User: The target is dephospho-CoA kinase from a Gammaproteobacteria bacterium.

Target sequence: MSYLRVDGSNMKETKKTHAIGLTGGIGSGKSTVSDIFRNLGVPVLSADQISRDLVTPDSPLLQQIVDTFGTDIQNSDGSLDRTGLAKIVFNNPERLKILESILHPPIRKTMSEAVSAFKGGYCILEIPLLIETGQWQTVDRVLVVTSDPEAKIGRLTGTRNLTQQDVQKVMAAQLTDRERIQYADDVLKNDGTLDDLARQVEKLHALYSSLFDS

Starting minibinder: DREEMLLDLGKRLFELSDSEMEFLMEESFIYETFFFARMFAALEKKAREARRRGDAEEARRLEAILRRMERLFRRAIRRRRRRRRRRRRRR

In silico complex, binder last:
């Protein structure tokens, strides 16, 4: 599954924009890193947000999903019942493949067009499960945000009544930071202040500008 | 390699409580809709392969993991849908 496969129709007309795939575990501070890049003027794309925007209530894509899976996956306000759709595909691989065939081409096209529109330099792609899905192979560099386990526990404990032990178990059910950094070209450590993190991002911005802006 | 990573992650989920599973499902649309379905499919495929080759012990182990994942997923779905209905009615 790749959101970055580029349609060849426009490749020779523009400078390539390089894609930095941004990932990290729960509590790592990925969104904070994205915001810092955005404040530096770097385009940031979210695969999750693009997916949500494509299936808004009056969209052709939502209508296609409803035509395929029935009106039970549509809420009374016309929006997609995402939890109901997840239930339908969870233990039905044939339905999962059908849903993917409906959603992935428009998502891929939207991502590809958005990346091409930046006309050189680089952008940040926030891709949930970047490593787990194998999508890390389709980006130009992999950027992993890490954080000490204690800091992650501190940020997440009490969220939705999770105990410290609950947070530790959830973190263990994901890839660990040690496992993620094996795929990383670059690592950000969110273990200090916001200013410390911003300084690390600024250093990477200088690096990426040097690598990709000519 | 990706299939092996998904199998390993699926086995880690076996240890979660209902509330911990629900928390993971709320990470993103892609997490909720696709990731768990792909993990289930990968484990199910491996269970079928174990049955075909006569490895009954491995097949039973994988089938137990699949049953646990399905129960956790369905409970988390029910809790999440109940919570979203309450939020909308408060507006």

Expert: Every structure and outcome here comes from comparing computed predictions, not from measurement.

User: Binder I77 rests against target T83 and K87. Tell me plainly whether I77E helps or harms binding.

Expert: It harms predicted binding. The glutamate gives up those contacts and sits near target D81, where like charges probably repel.

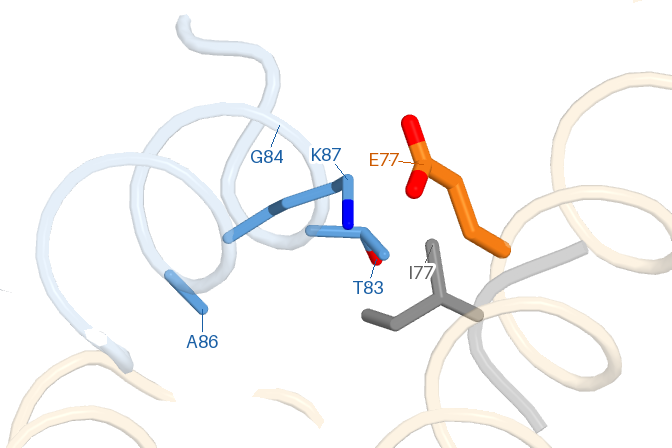
I77E near target T83 and K87, with the old side chain gray, the new one orange and target residues blue. Throughout, dashed lines are the polar contacts of just the one model drawn; the text goes by what most predictions agree on, which may be fewer bonds.

User: Binder E26 forms a salt bridge with target R160. If the starting design acquires E26D, which way does binding move?

Expert: Upward, in the prediction, making this variant the baseline. The shorter aspartate has no steady contact here, while binder R80 gains one with target T83. These contacts don't clearly explain the improvement.

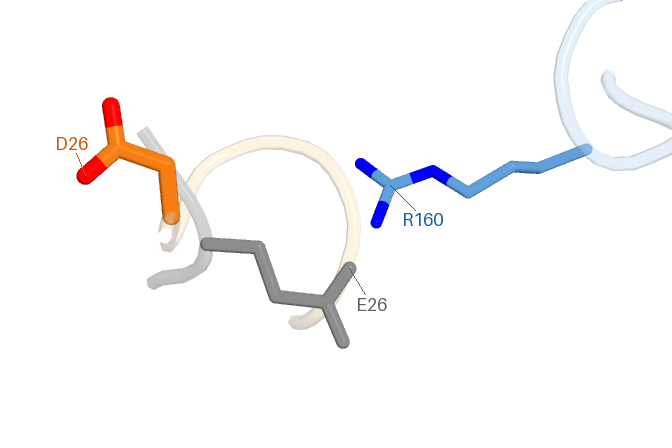
E26D beside target R160.

User: Binder F34 nestles among target L96, L99, E100 and L103, while binder E70 meets target F90 and N91. True or false: F34H+E70M weakens binding.

Expert: True, predicted binding is far weaker, and the binder cannot be placed reliably. Polar histidine may suit the leucine patch poorly, but either swap could be responsible.

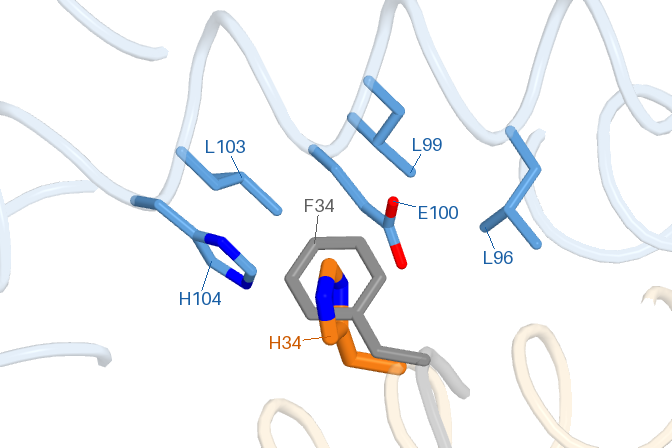
F34H among target L96, L99, E100 and L103.

User: Binder T33 touches target A86. How's binding affected by T33D?

Expert: Negatively, as modelled. The aspartate only grazes target H104, and binder F36 loses target F90. A charge may be unwelcome beside this hydrophobic patch.

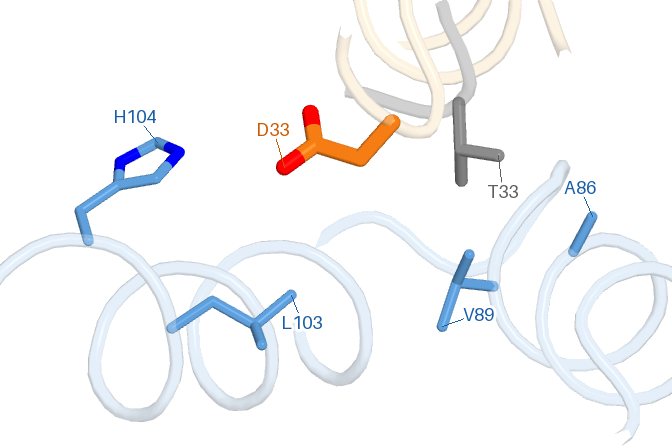
T33D with target A86, V89, L103 and H104.

User: Binder E20 pairs with target K169 beside D166 and V170, and binder A37 touches target F90 and L96. Does E20R+A37Q help or harm?

Expert: It greatly harms predicted binding, leaving no trustworthy arrangement of the complex. Arginine could repel target K169 and glutamine could crowd a snug site, though their effects aren't separable.

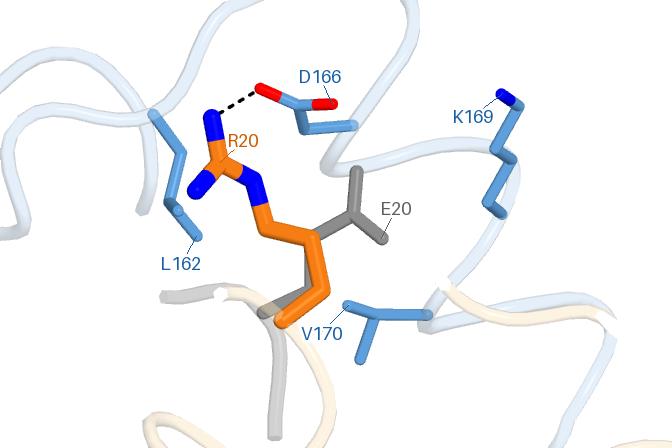
E20R near target D166, K169 and V170.

User: Binder M5 lies against target E132, L175 and Y183, and binder R83 is near target R160. Where would M5R+R83V move binding?

Expert: Downward, the prediction says. Binder R5 trades those contacts for packing and a backbone hydrogen bond at target I131, and binder V83 finds no lasting partner. Losing methionine's packing may outweigh any relief from charge repulsion.

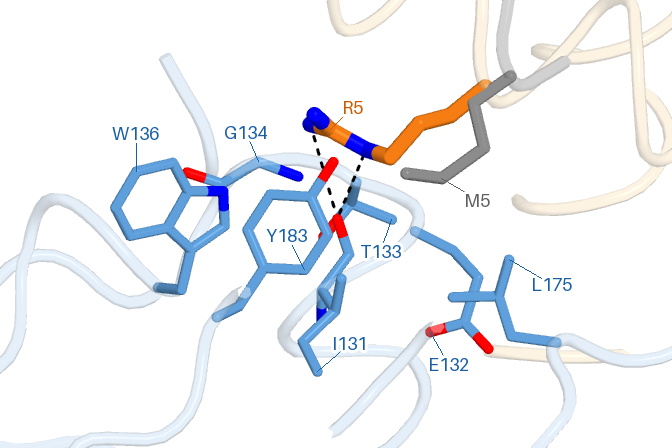
M5R with target I131, E132, L175 and Y183.

User: Binder R2 touches target T133, and binder F73 touches target A86 and F90. True or false: R2Q+F73H weakens binding.

Expert: False, predicted binding strengthens, and both swaps join the baseline. The glutamine keeps target T133 and hydrogen-bonds to the backbone of target E132, while the histidine keeps target F90. Binder Y31 also gains a hydrogen bond to target Q174. The added bonds may explain the gain, but neither swap can be credited alone.

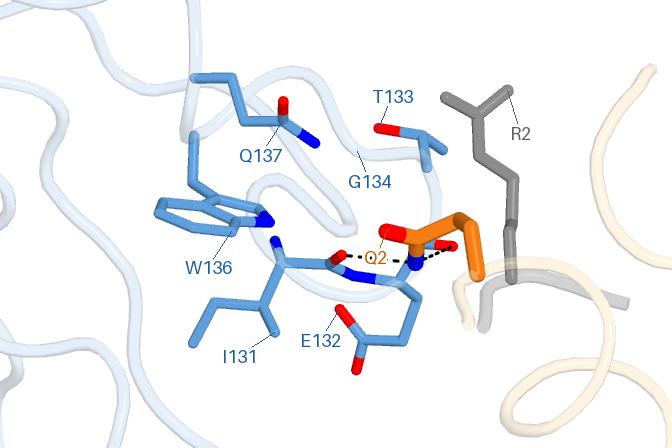
R2Q beside target E132 and T133.

User: Binder L24 leans on target V170 and Q174. How does L24Q affect binding?

Expert: Negatively, by the prediction. The glutamine keeps target V170 and hydrogen-bonds to target Q174, but binder Y31 loses its own bond to that residue. The exchange probably doesn't repay the loss of a hydrophobic side chain.

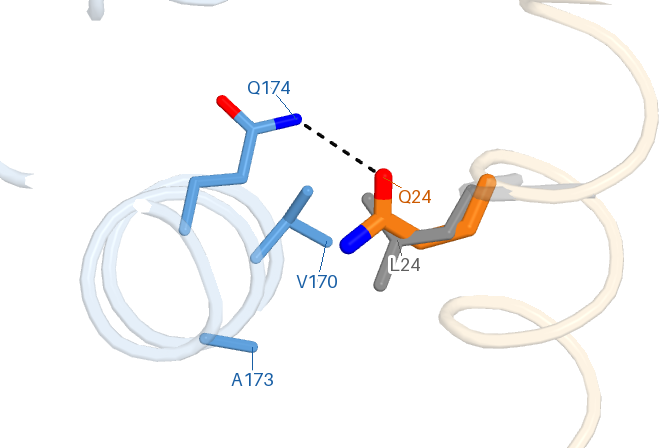
L24Q against target V170, A173 and Q174.

User: Binder E32 makes a salt bridge with target R82 and hydrogen bonds with target T83. Plainly, does E32M help or harm?

Expert: It harms modelled binding severely. Methionine holds no steady contact, and binder F29 loses its backbone hydrogen bond to target D48. Glutamate's charge and hydrogen-bond acceptors likely anchor this helix.

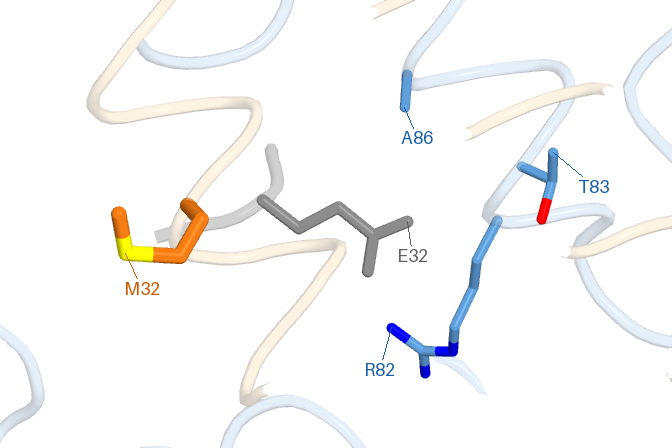
E32M near target R82, T83 and A86.

User: Binder L16 touches target K169 and A173, and binder F34 now contacts target L99, E100 and L103. If the baseline acquires L16I+F34I, where does binding go?

Expert: Sharply downward, as computed. Binder I16 retains only target K169, while binder I34 meets target L96 and E100 but misses L99 and L103. Isoleucine branches near the backbone and may fit either site poorly despite being hydrophobic.

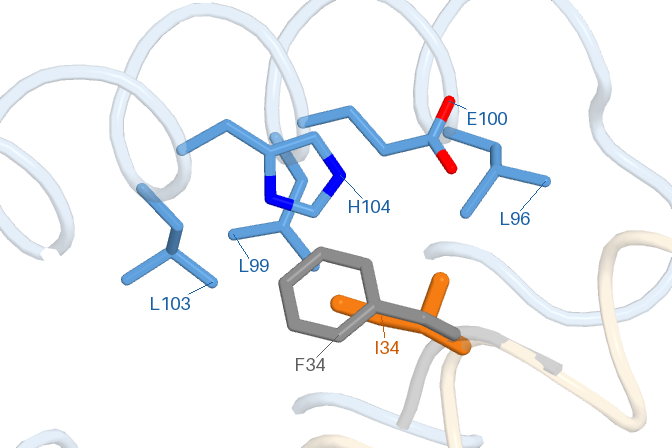
F34I among target L96, L99, E100 and L103.

User: Binder R12 touches target A173, bonds to the Q174 backbone and pairs with E179. Binder Y31 contacts target L129 and Q174. True or false: R12H+Y31W weakens binding.

Expert: True, expected binding falls steeply, and no dependable binding mode emerges. Histidine may lack the reach and charge for the salt bridge, or tryptophan may be too bulky.

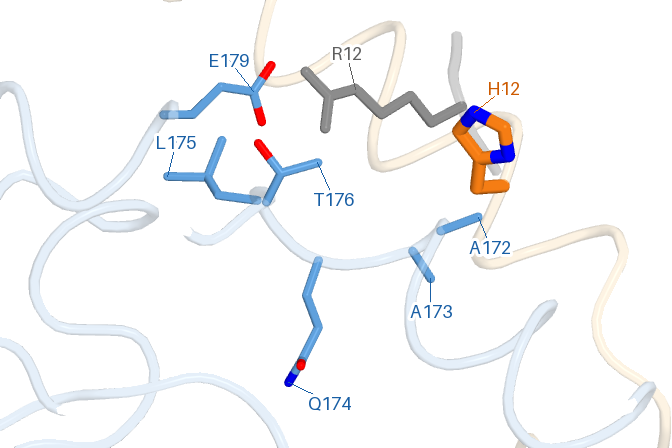
R12H with target A173, Q174 and E179.

User: Binder E70 hydrogen-bonds to target N91. How's binding affected by E70N?

Expert: It isn't, really, in the prediction, so the baseline keeps E70. Asparagine also bonds to target N91, suggesting that the charge is dispensable.

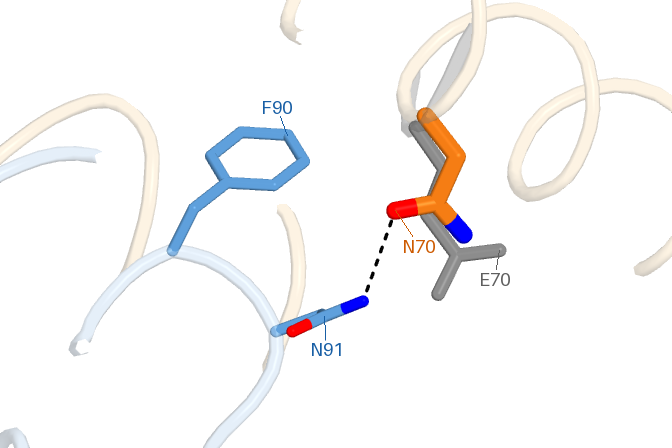
E70N beside target F90 and N91.

User: Binder Q2 contacts target E132 and T133, and binder L16 sits on target K169 and A173. Does Q2Y+L16K help or harm?

Expert: It harms predicted binding greatly. Tyrosine adds contacts with target G134 and W136, but lysine has no stable partner, and binder L9 loses target E132 and Q174. Placing a positive charge near target K169 is a plausible cause, though not an isolated one.

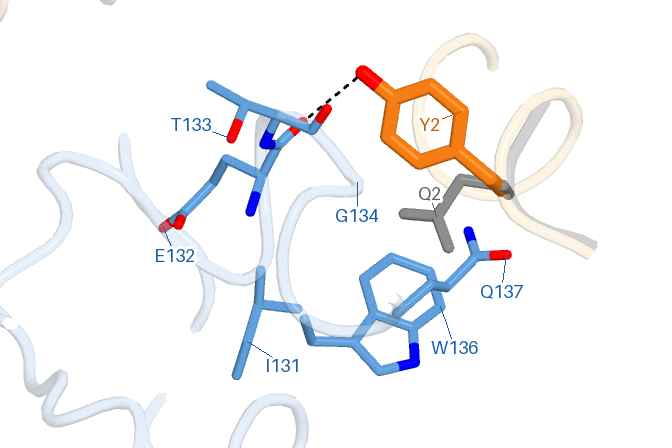
Q2Y near target E132, T133, G134 and W136.

User: Binder L24 still rests on target V170 and Q174. Which direction would L24K take binding?

Expert: Far downward, as modelled. Lysine only brushes those residues, and binder Y31 loses its bond to target Q174. Together with L24Q, this suggests the site prefers a nonpolar side chain.

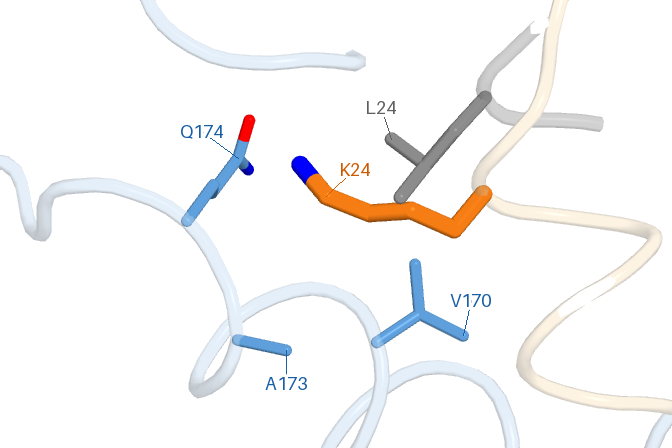
L24K with target V170, A173 and Q174.

User: Binder I30 touches target P128, and its backbone hydrogen-bonds to target D48. True or false: I30M weakens binding.

Expert: False, predicted binding strengthens, and the swap enters the baseline. Methionine lies against target L129 and T133 instead, perhaps because its longer, flexible chain reaches a better-fitting surface.

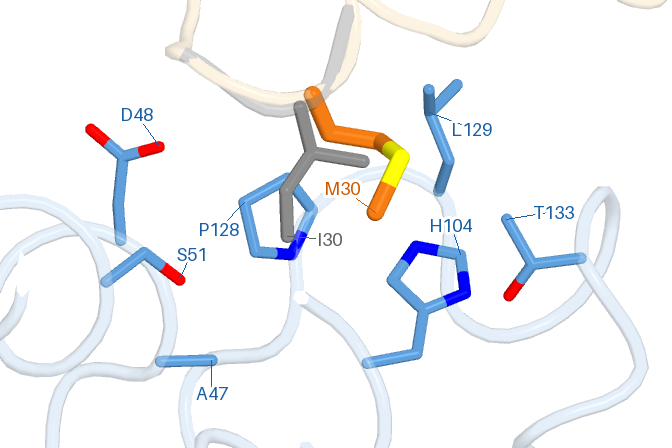
I30M among target D48, P128, L129 and T133.

User: Which design comes out best overall?

Expert: The variant carrying R2Q+E26D+I30M+F73H, which is predicted to bind far better than the start. In this complex, binder D26 does form a salt bridge with target R160.

Final sequence: DQEEMLLDLGKRLFELSDSEMEFLMDESFMYETFFFARMFAALEKKAREARRRGDAEEARRLEAILRRMERLHRRAIRRRRRRRRRRRRRR

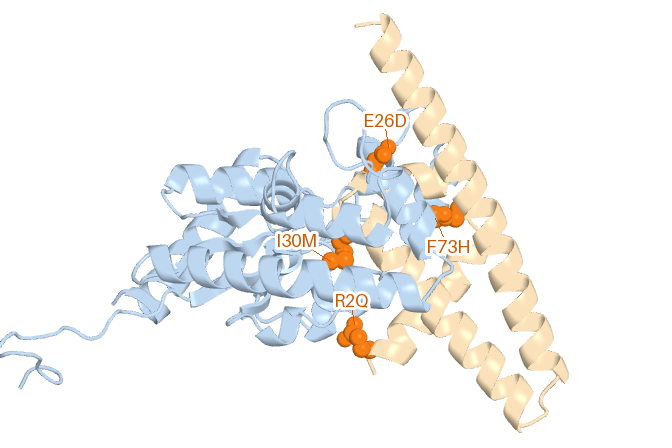
The final complex, with the target pale blue, the binder pale orange and side chains that differ from the start as orange spheres.

User: What does this target want from a binder?

Expert: The predictions favor hydrophobic packing supported by well-placed polar anchors. Single swaps support binder E32 against target R82 and T83, binder L24 against target V170, and flexible binder M30 against target L129 and T133. They also favor the shorter acid at binder position 26, while position 70 accepts either glutamate or asparagine.

Paired swaps give less certain support for aromatic F34 on the target's leucine patch, R12 reaching target E179, and E20 beside target K169. The same holds for the binder's nonpolar M5 and L16, small A37, hydrogen-bonding Y31, and Q2 together with H73.

The predictions disfavor acids at binder positions 33 and 77, polar or charged replacements for binder L24, and removing the acidic anchor at binder position 32.